# Fitting a minibinder to an Aerococcus HAD hydrolase

How can a small protein cover exposed aromatic rings when acids and bases crowd around them? Burying a ring is usually favorable, but burying a charge without a partner is costly. That was the problem posed by this site on a HAD hydrolase (family IA, variant 3) from Aerococcus. All structures, and the interface score behind each effect, were computed rather than measured.

Target sequence: MIQAVGWDLDDTLYDRNLPYLAVYQYMEENVVETGIDFDTFNYFYQMNSDIEFRRYTDGRASVDQYRNNRVLMTYAQFGYTIKKKDAILFNQKYEEAKEGIVLRPGAKACLDLLRDAGVQKFLLTNGPAQQAHKIDLLGLEDYFGEENTFISSQLGTAKPALEIFQKVEERLDLNPATSLYIGDNYEADMLGASNAGWQGLFLNVHHKEAADIDEQFVTCQDMEEVYDFFSQAEFN

Starting binder, 76 residues: EFSEDDFTEEDLKKENLQKTISRLEKELKGQPAREKFLSLLRKGDREAARNYLFMNEDDFTDDELLVFAKLIRAAQ

Each mutant was made from the working design, the best so far, and compared with it.

## 1. Positions 29, 47 and 58

This mutant had threonine in place of Lys29, phenylalanine in place of Glu47 and lysine in place of Asp58. Lys29 had rested on target Gly156, Glu47 had paired with target Arg54, and Asp58 had hydrogen-bonded to target Tyr20 and Tyr94.

Predicted affinity fell sharply, and no reliable pose emerged. Losing two acids with polar partners may explain this, but no change was tested alone.

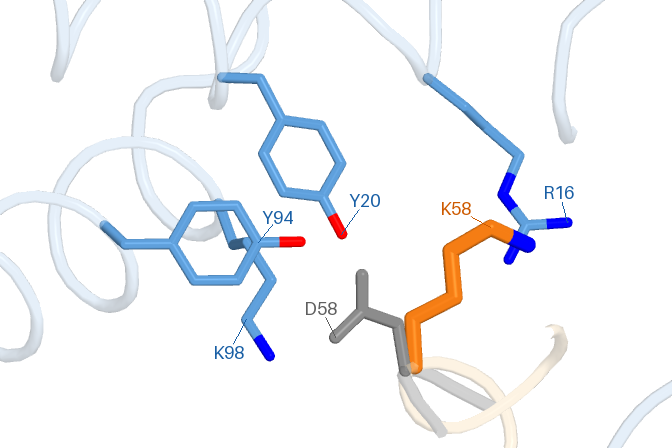
Lysine in place of binder Asp58, overlaid on the earlier pose near target Arg16, Tyr20, Tyr94 and Lys98, with the old side chain gray, the new one orange and the target's residues blue. Here and below, any dashes link polar atoms that lie close in one sampled model; the description keeps to bonds found in a majority of the models.

## 2. Position 59

Lysine was put in place of the binder's Asp59, which had formed a salt bridge with target Arg16.

Computed binding went down, and the binder's placement became uncertain. The reversal probably turned an attraction to Arg16 into a repulsion.

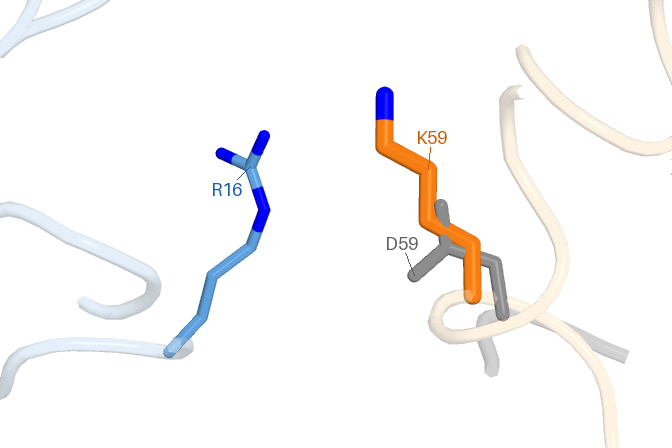
Lysine in place of binder Asp59, beside target Arg16.

## 3. Position 69

Helix 4 received leucine in place of Ala69, whose methyl group had lain against target Tyr56 and Thr57.

The mutant was inferior by the score and could not be positioned with confidence. Where a helix lies close to its partner, a larger side chain can prop the surfaces apart, as may have happened here.

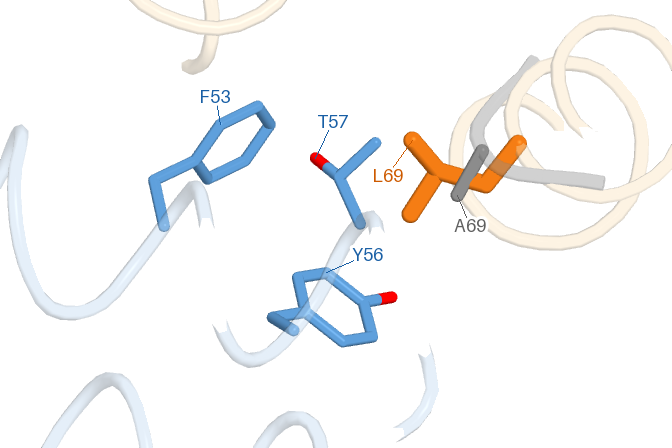
Leucine in place of binder Ala69, with target Phe53, Tyr56 and Thr57.

## 4. Position 53

Histidine went in place of Leu53, a helix 3 residue that had leaned on the target's Phe53.

Predicted affinity fell steeply, leaving no trustworthy pose. Histidine's ring nitrogens need hydrogen-bond partners, so it was probably a poor cover for a nonpolar ring.

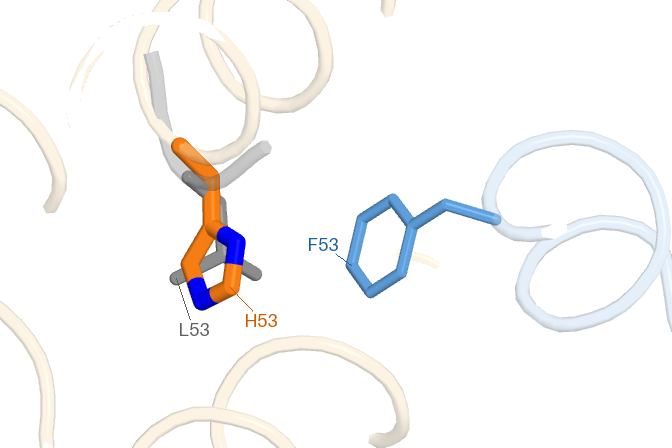
Histidine in place of binder Leu53, next to target Phe53.

## 5. Position 65

Here the binder had methionine in place of Leu65, which had only grazed target Tyr56.

Computed binding stayed about level, and leucine was retained. Methionine reached target Phe53, and binder Glu1 met target Gln130, but binder Arg73 lost a hydrogen bond to the backbone of target Thr57. The gains and loss may have canceled.

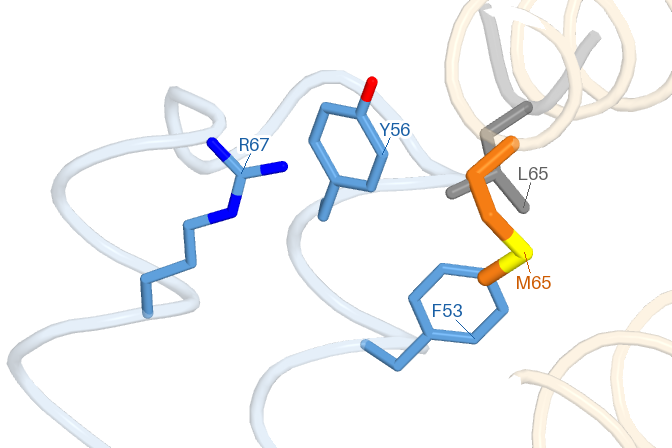
Methionine in place of binder Leu65, among target Phe53, Tyr56 and Arg67.

## 6. Position 66

Phenylalanine was tried in place of the binder's Leu66, which had sat against target Tyr56.

Predicted affinity rose, and this became the working design. The new ring made only glancing contact with Tyr56, so the contacts do not explain the gain.

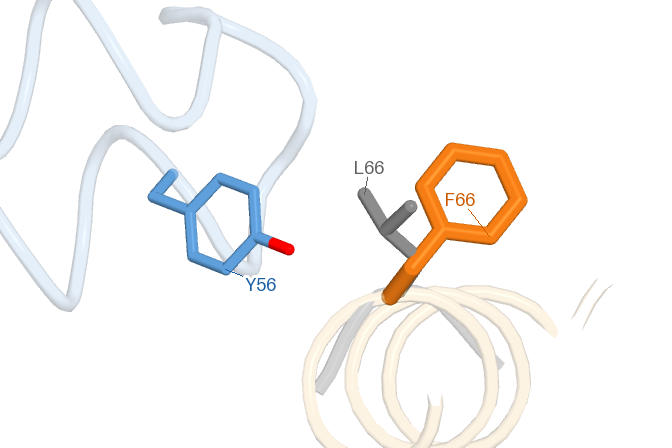
Phenylalanine in place of binder Leu66, near target Tyr56.

## 7. Positions 50, 54 and 57

Helix 3 took methionine in place of Arg50, alanine in place of Phe54 and arginine in place of Glu57. On the target, Arg50 had lain across Phe53, Arg54 and Thr57, while Phe54 had covered Ser49, Asp50 and Phe53. Glu57 had hydrogen-bonded to target Tyr66 and paired with target Arg67 and Arg70.

The mutant was far inferior by the score, with no dependable pose. Removing a large ring and bringing a positive charge toward two arginines were both plausible causes, though their effects could not be separated.

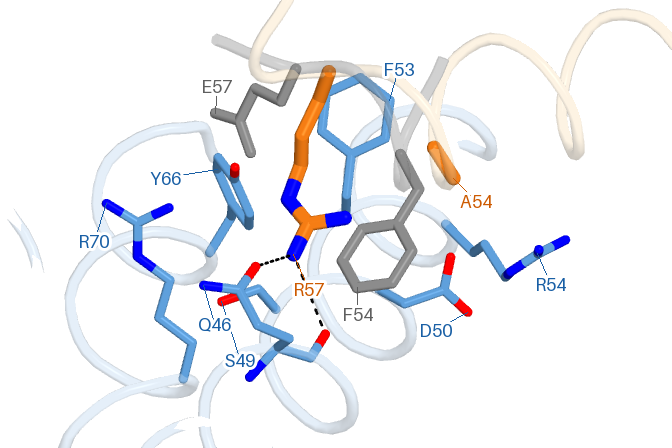
Arginine in place of binder Glu57 and alanine in place of Phe54, with target Ser49, Asp50, Phe53, Tyr66 and Arg70.

## 8. Position 32

A binder loop received glycine in place of Pro32, which had nestled against target Asn126 and Ala158.

Computed binding went up, and the glycine was carried forward. It only brushed target Asn126, Ser152 and Ala158, while binder Asp59 now lay near the like charge of target Asp10. Neither explains the gain, though glycine's flexibility may have let the loop settle more comfortably.

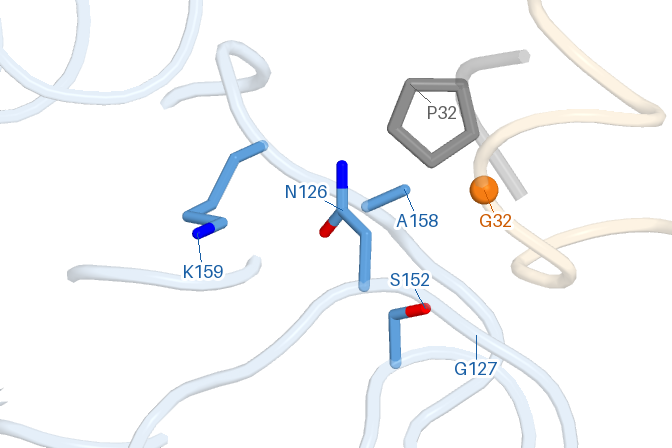
Glycine in place of binder Pro32, near target Asn126, Ser152 and Ala158.

## 9. Position 7

This mutant carried tyrosine in place of Phe7, a loop residue with no consistent target contact.

Predicted affinity was essentially unchanged, so phenylalanine stayed. Tyrosine also remained clear of the target, presumably leaving its hydroxyl nothing to contribute.

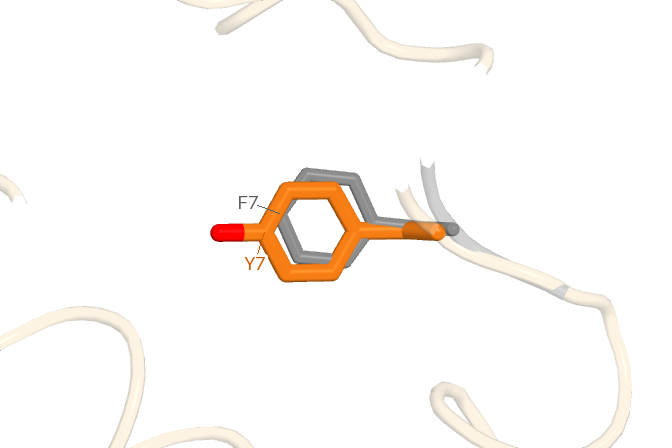
Tyrosine in place of binder Phe7, with no target residue close enough to draw.

## 10. Positions 32, 50 and 57

Proline returned in place of Gly32, along with lysine in place of Arg50 and aspartate in place of Glu57. Gly32 had skimmed the target's loops, and Arg50 had paired with target Asp50. Glu57 had engaged target Tyr66, Arg67 and Arg70.

Computed binding went down heavily, and the pose became unreliable. The proline undid an earlier gain, but it had previously allowed a defined pose. The other changes may therefore have contributed despite preserving charge: aspartate is shorter than glutamate, and lysine lacks arginine's flat, multi-donor tip.

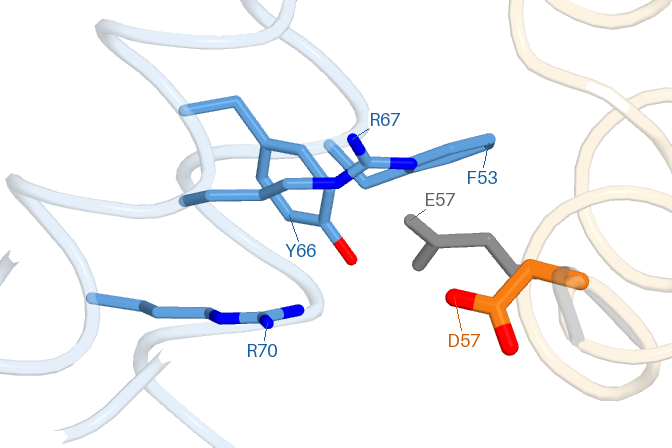
Aspartate in place of binder Glu57, overlaid on the earlier pose near target Tyr66, Arg67 and Arg70.

## 11. Positions 4, 29 and 62

The changes were alanine in place of Glu4, proline in place of Lys29 and glutamate in place of Asp62. Glu4 had no stable partner, Lys29 now scarcely reached target Ser153 and Gly156, and Asp62 had paired with target Arg67.

The mutant was superior by the score, and all three changes entered the working design. Ala4 stayed off the target, Pro29 settled against Gly156, and Glu62 kept the salt bridge. Binder Arg50 and Leu65 gained contact with target Phe53, while Glu57 lost its bridge to target Arg70, and Gln31 and Arg34 lost loop contacts. Better coverage of Phe53 or a stiffer loop may have helped, but no single change could be credited.

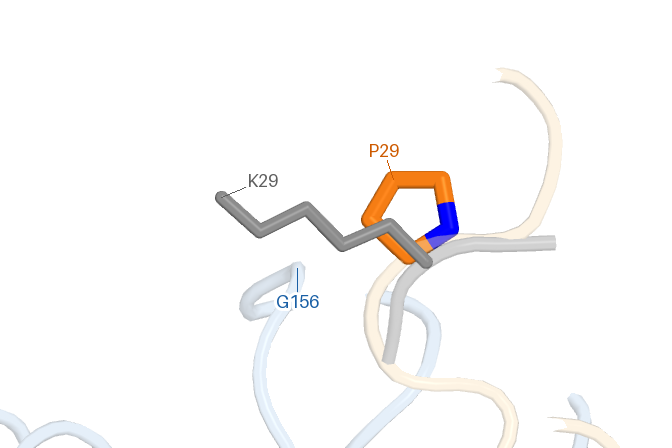
Proline in place of binder Lys29, beside target Gly156.

## 12. Positions 51, 54 and 59

This mutant combined aspartate in place of Asn51, tyrosine in place of Phe54 and lysine in place of Asp59. Asn51 had lightly touched target Asp50 and Arg54, Phe54 had covered target Ser49, Asp50 and Phe53, and Asp59 had paired with target Arg16.

Predicted affinity fell a long way, and no convincing pose was found. Lys59 had already been unfavorable alone. An acid near target Asp50 or a buried hydroxyl might have added to the cost.

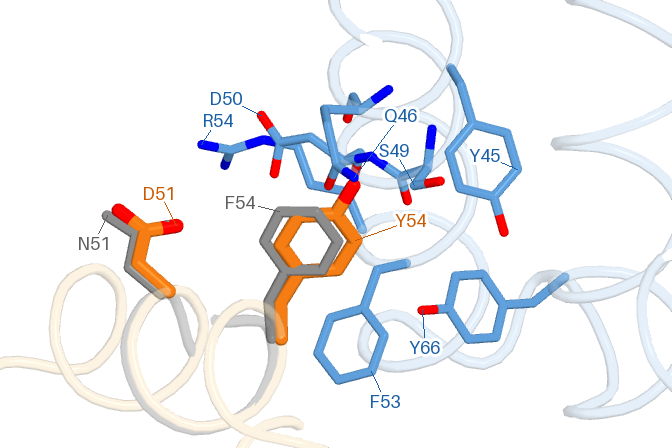
Tyrosine in place of binder Phe54 and aspartate in place of Asn51, overlaid on the earlier pose near target Ser49, Asp50, Phe53 and Arg54.

## 13. Position 72

Tyrosine was introduced in place of the binder's Ile72, which had rested on target Thr57.

Computed binding went down. Tyrosine kept that contact, and binder Arg50 and Arg73 gained hydrogen bonds to the target's backbone. However, binder Arg46 lost its salt bridge to target Asp58, Arg50 left target Phe53, and binder Asp58 stopped packing against target Lys98. The bulky ring may have shifted the binder at a net cost.

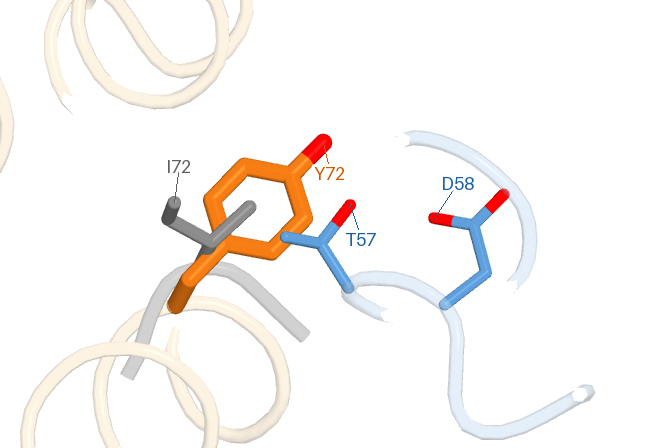
Tyrosine in place of binder Ile72, with target Thr57 and Asp58.

## 14. Position 65

The binder received tyrosine in place of Leu65, which by now lay against target Phe53 and Tyr56.

By the score, this was far inferior. The new ring touched Phe53 and hydrogen-bonded to target Tyr66, and binder Arg46 gained a bond to the backbone of target Thr57. But binder Glu57 lost its hold on Tyr66, and Pro29 left target Gly156. Since flexible methionine had been tolerated, the rigid, polar-tipped ring probably intruded on Glu57's partner.

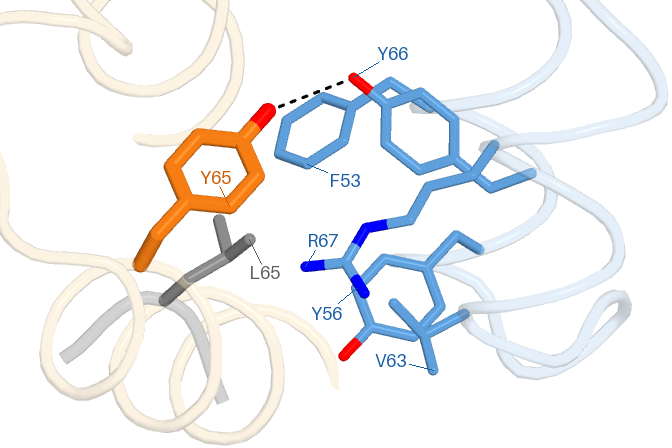
Tyrosine in place of binder Leu65, among target Phe53, Tyr56, Tyr66 and Arg67.

## 15. Position 72

Valine was tested in place of Ile72, the binder's contact with target Thr57.

Predicted affinity held roughly steady, and isoleucine remained. Valine still reached Thr57, suggesting that a compact branched side chain was sufficient.

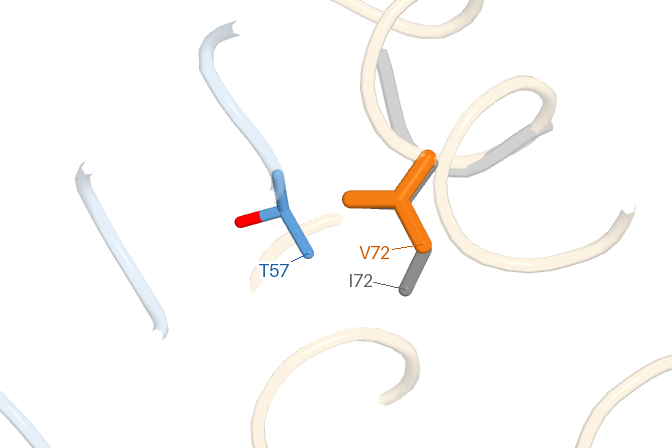
Valine in place of binder Ile72, against target Thr57.

## 16. Position 51

Lysine went in place of the binder's Asn51, which had made only marginal contact with target Asp50 and Arg54.

The score showed no real difference, and the change was not kept. Lysine formed a salt bridge with Asp50, but competition from water or the nearby positive Arg54 may have offset it.

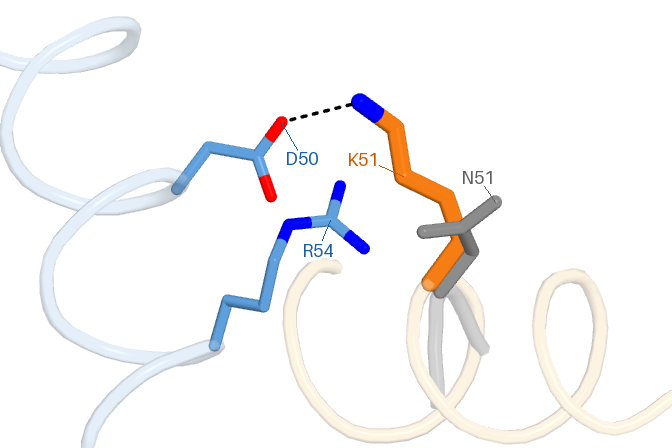
Lysine in place of binder Asn51, near target Asp50 and Arg54.

## The resulting design

Mutant 11 was the best overall, carrying Ala4, Pro29, Gly32, Glu62 and Phe66. Its predicted affinity was far above that of the start, and its interface was modelled with confidence.

Final sequence: EFSADDFTEEDLKKENLQKTISRLEKELPGQGAREKFLSLLRKGDREAARNYLFMNEDDFTEDELFVFAKLIRAAQ

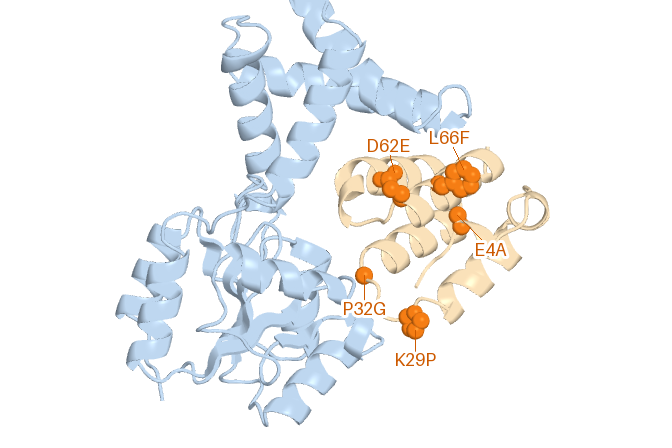
The final complex, with the target pale blue, the binder pale orange and side chains that differ from the start as orange spheres.

## What this target wants

The predictions favored nonpolar cover for target Phe53, Tyr56 and Thr57. The binder supplied it with Leu53 and Phe54, leucine or methionine at 65, a small alanine at 69, and isoleucine or valine at 72. Phenylalanine was preferred to leucine at 66, for unclear reasons.

Around this patch, the favored design matched charges. Its Glu47, Asp58, Asp59 and Glu57 faced target Arg54, Lys98, Arg16 and Arg67 respectively, with Glu62 also on Arg67. Its Lys36, Arg46 and Arg50 met target Glu187, Asp58 and Asp50. Of these, only Asp59 was tested alone. In the binder's loop, the predictions favored glycine at 32, while Pro29 lay on target Gly156 and the Gly30 backbone bonded to target Ser152 and Ser153.

They disfavored histidine at 53, lysine at 59, leucine at 69 and tyrosine at 65 or 72. Changing Arg50 and Glu57 together also fared poorly in both mutants that did so. A new hydrogen bond or salt bridge did not by itself raise predicted affinity, particularly when established contacts were lost alongside it.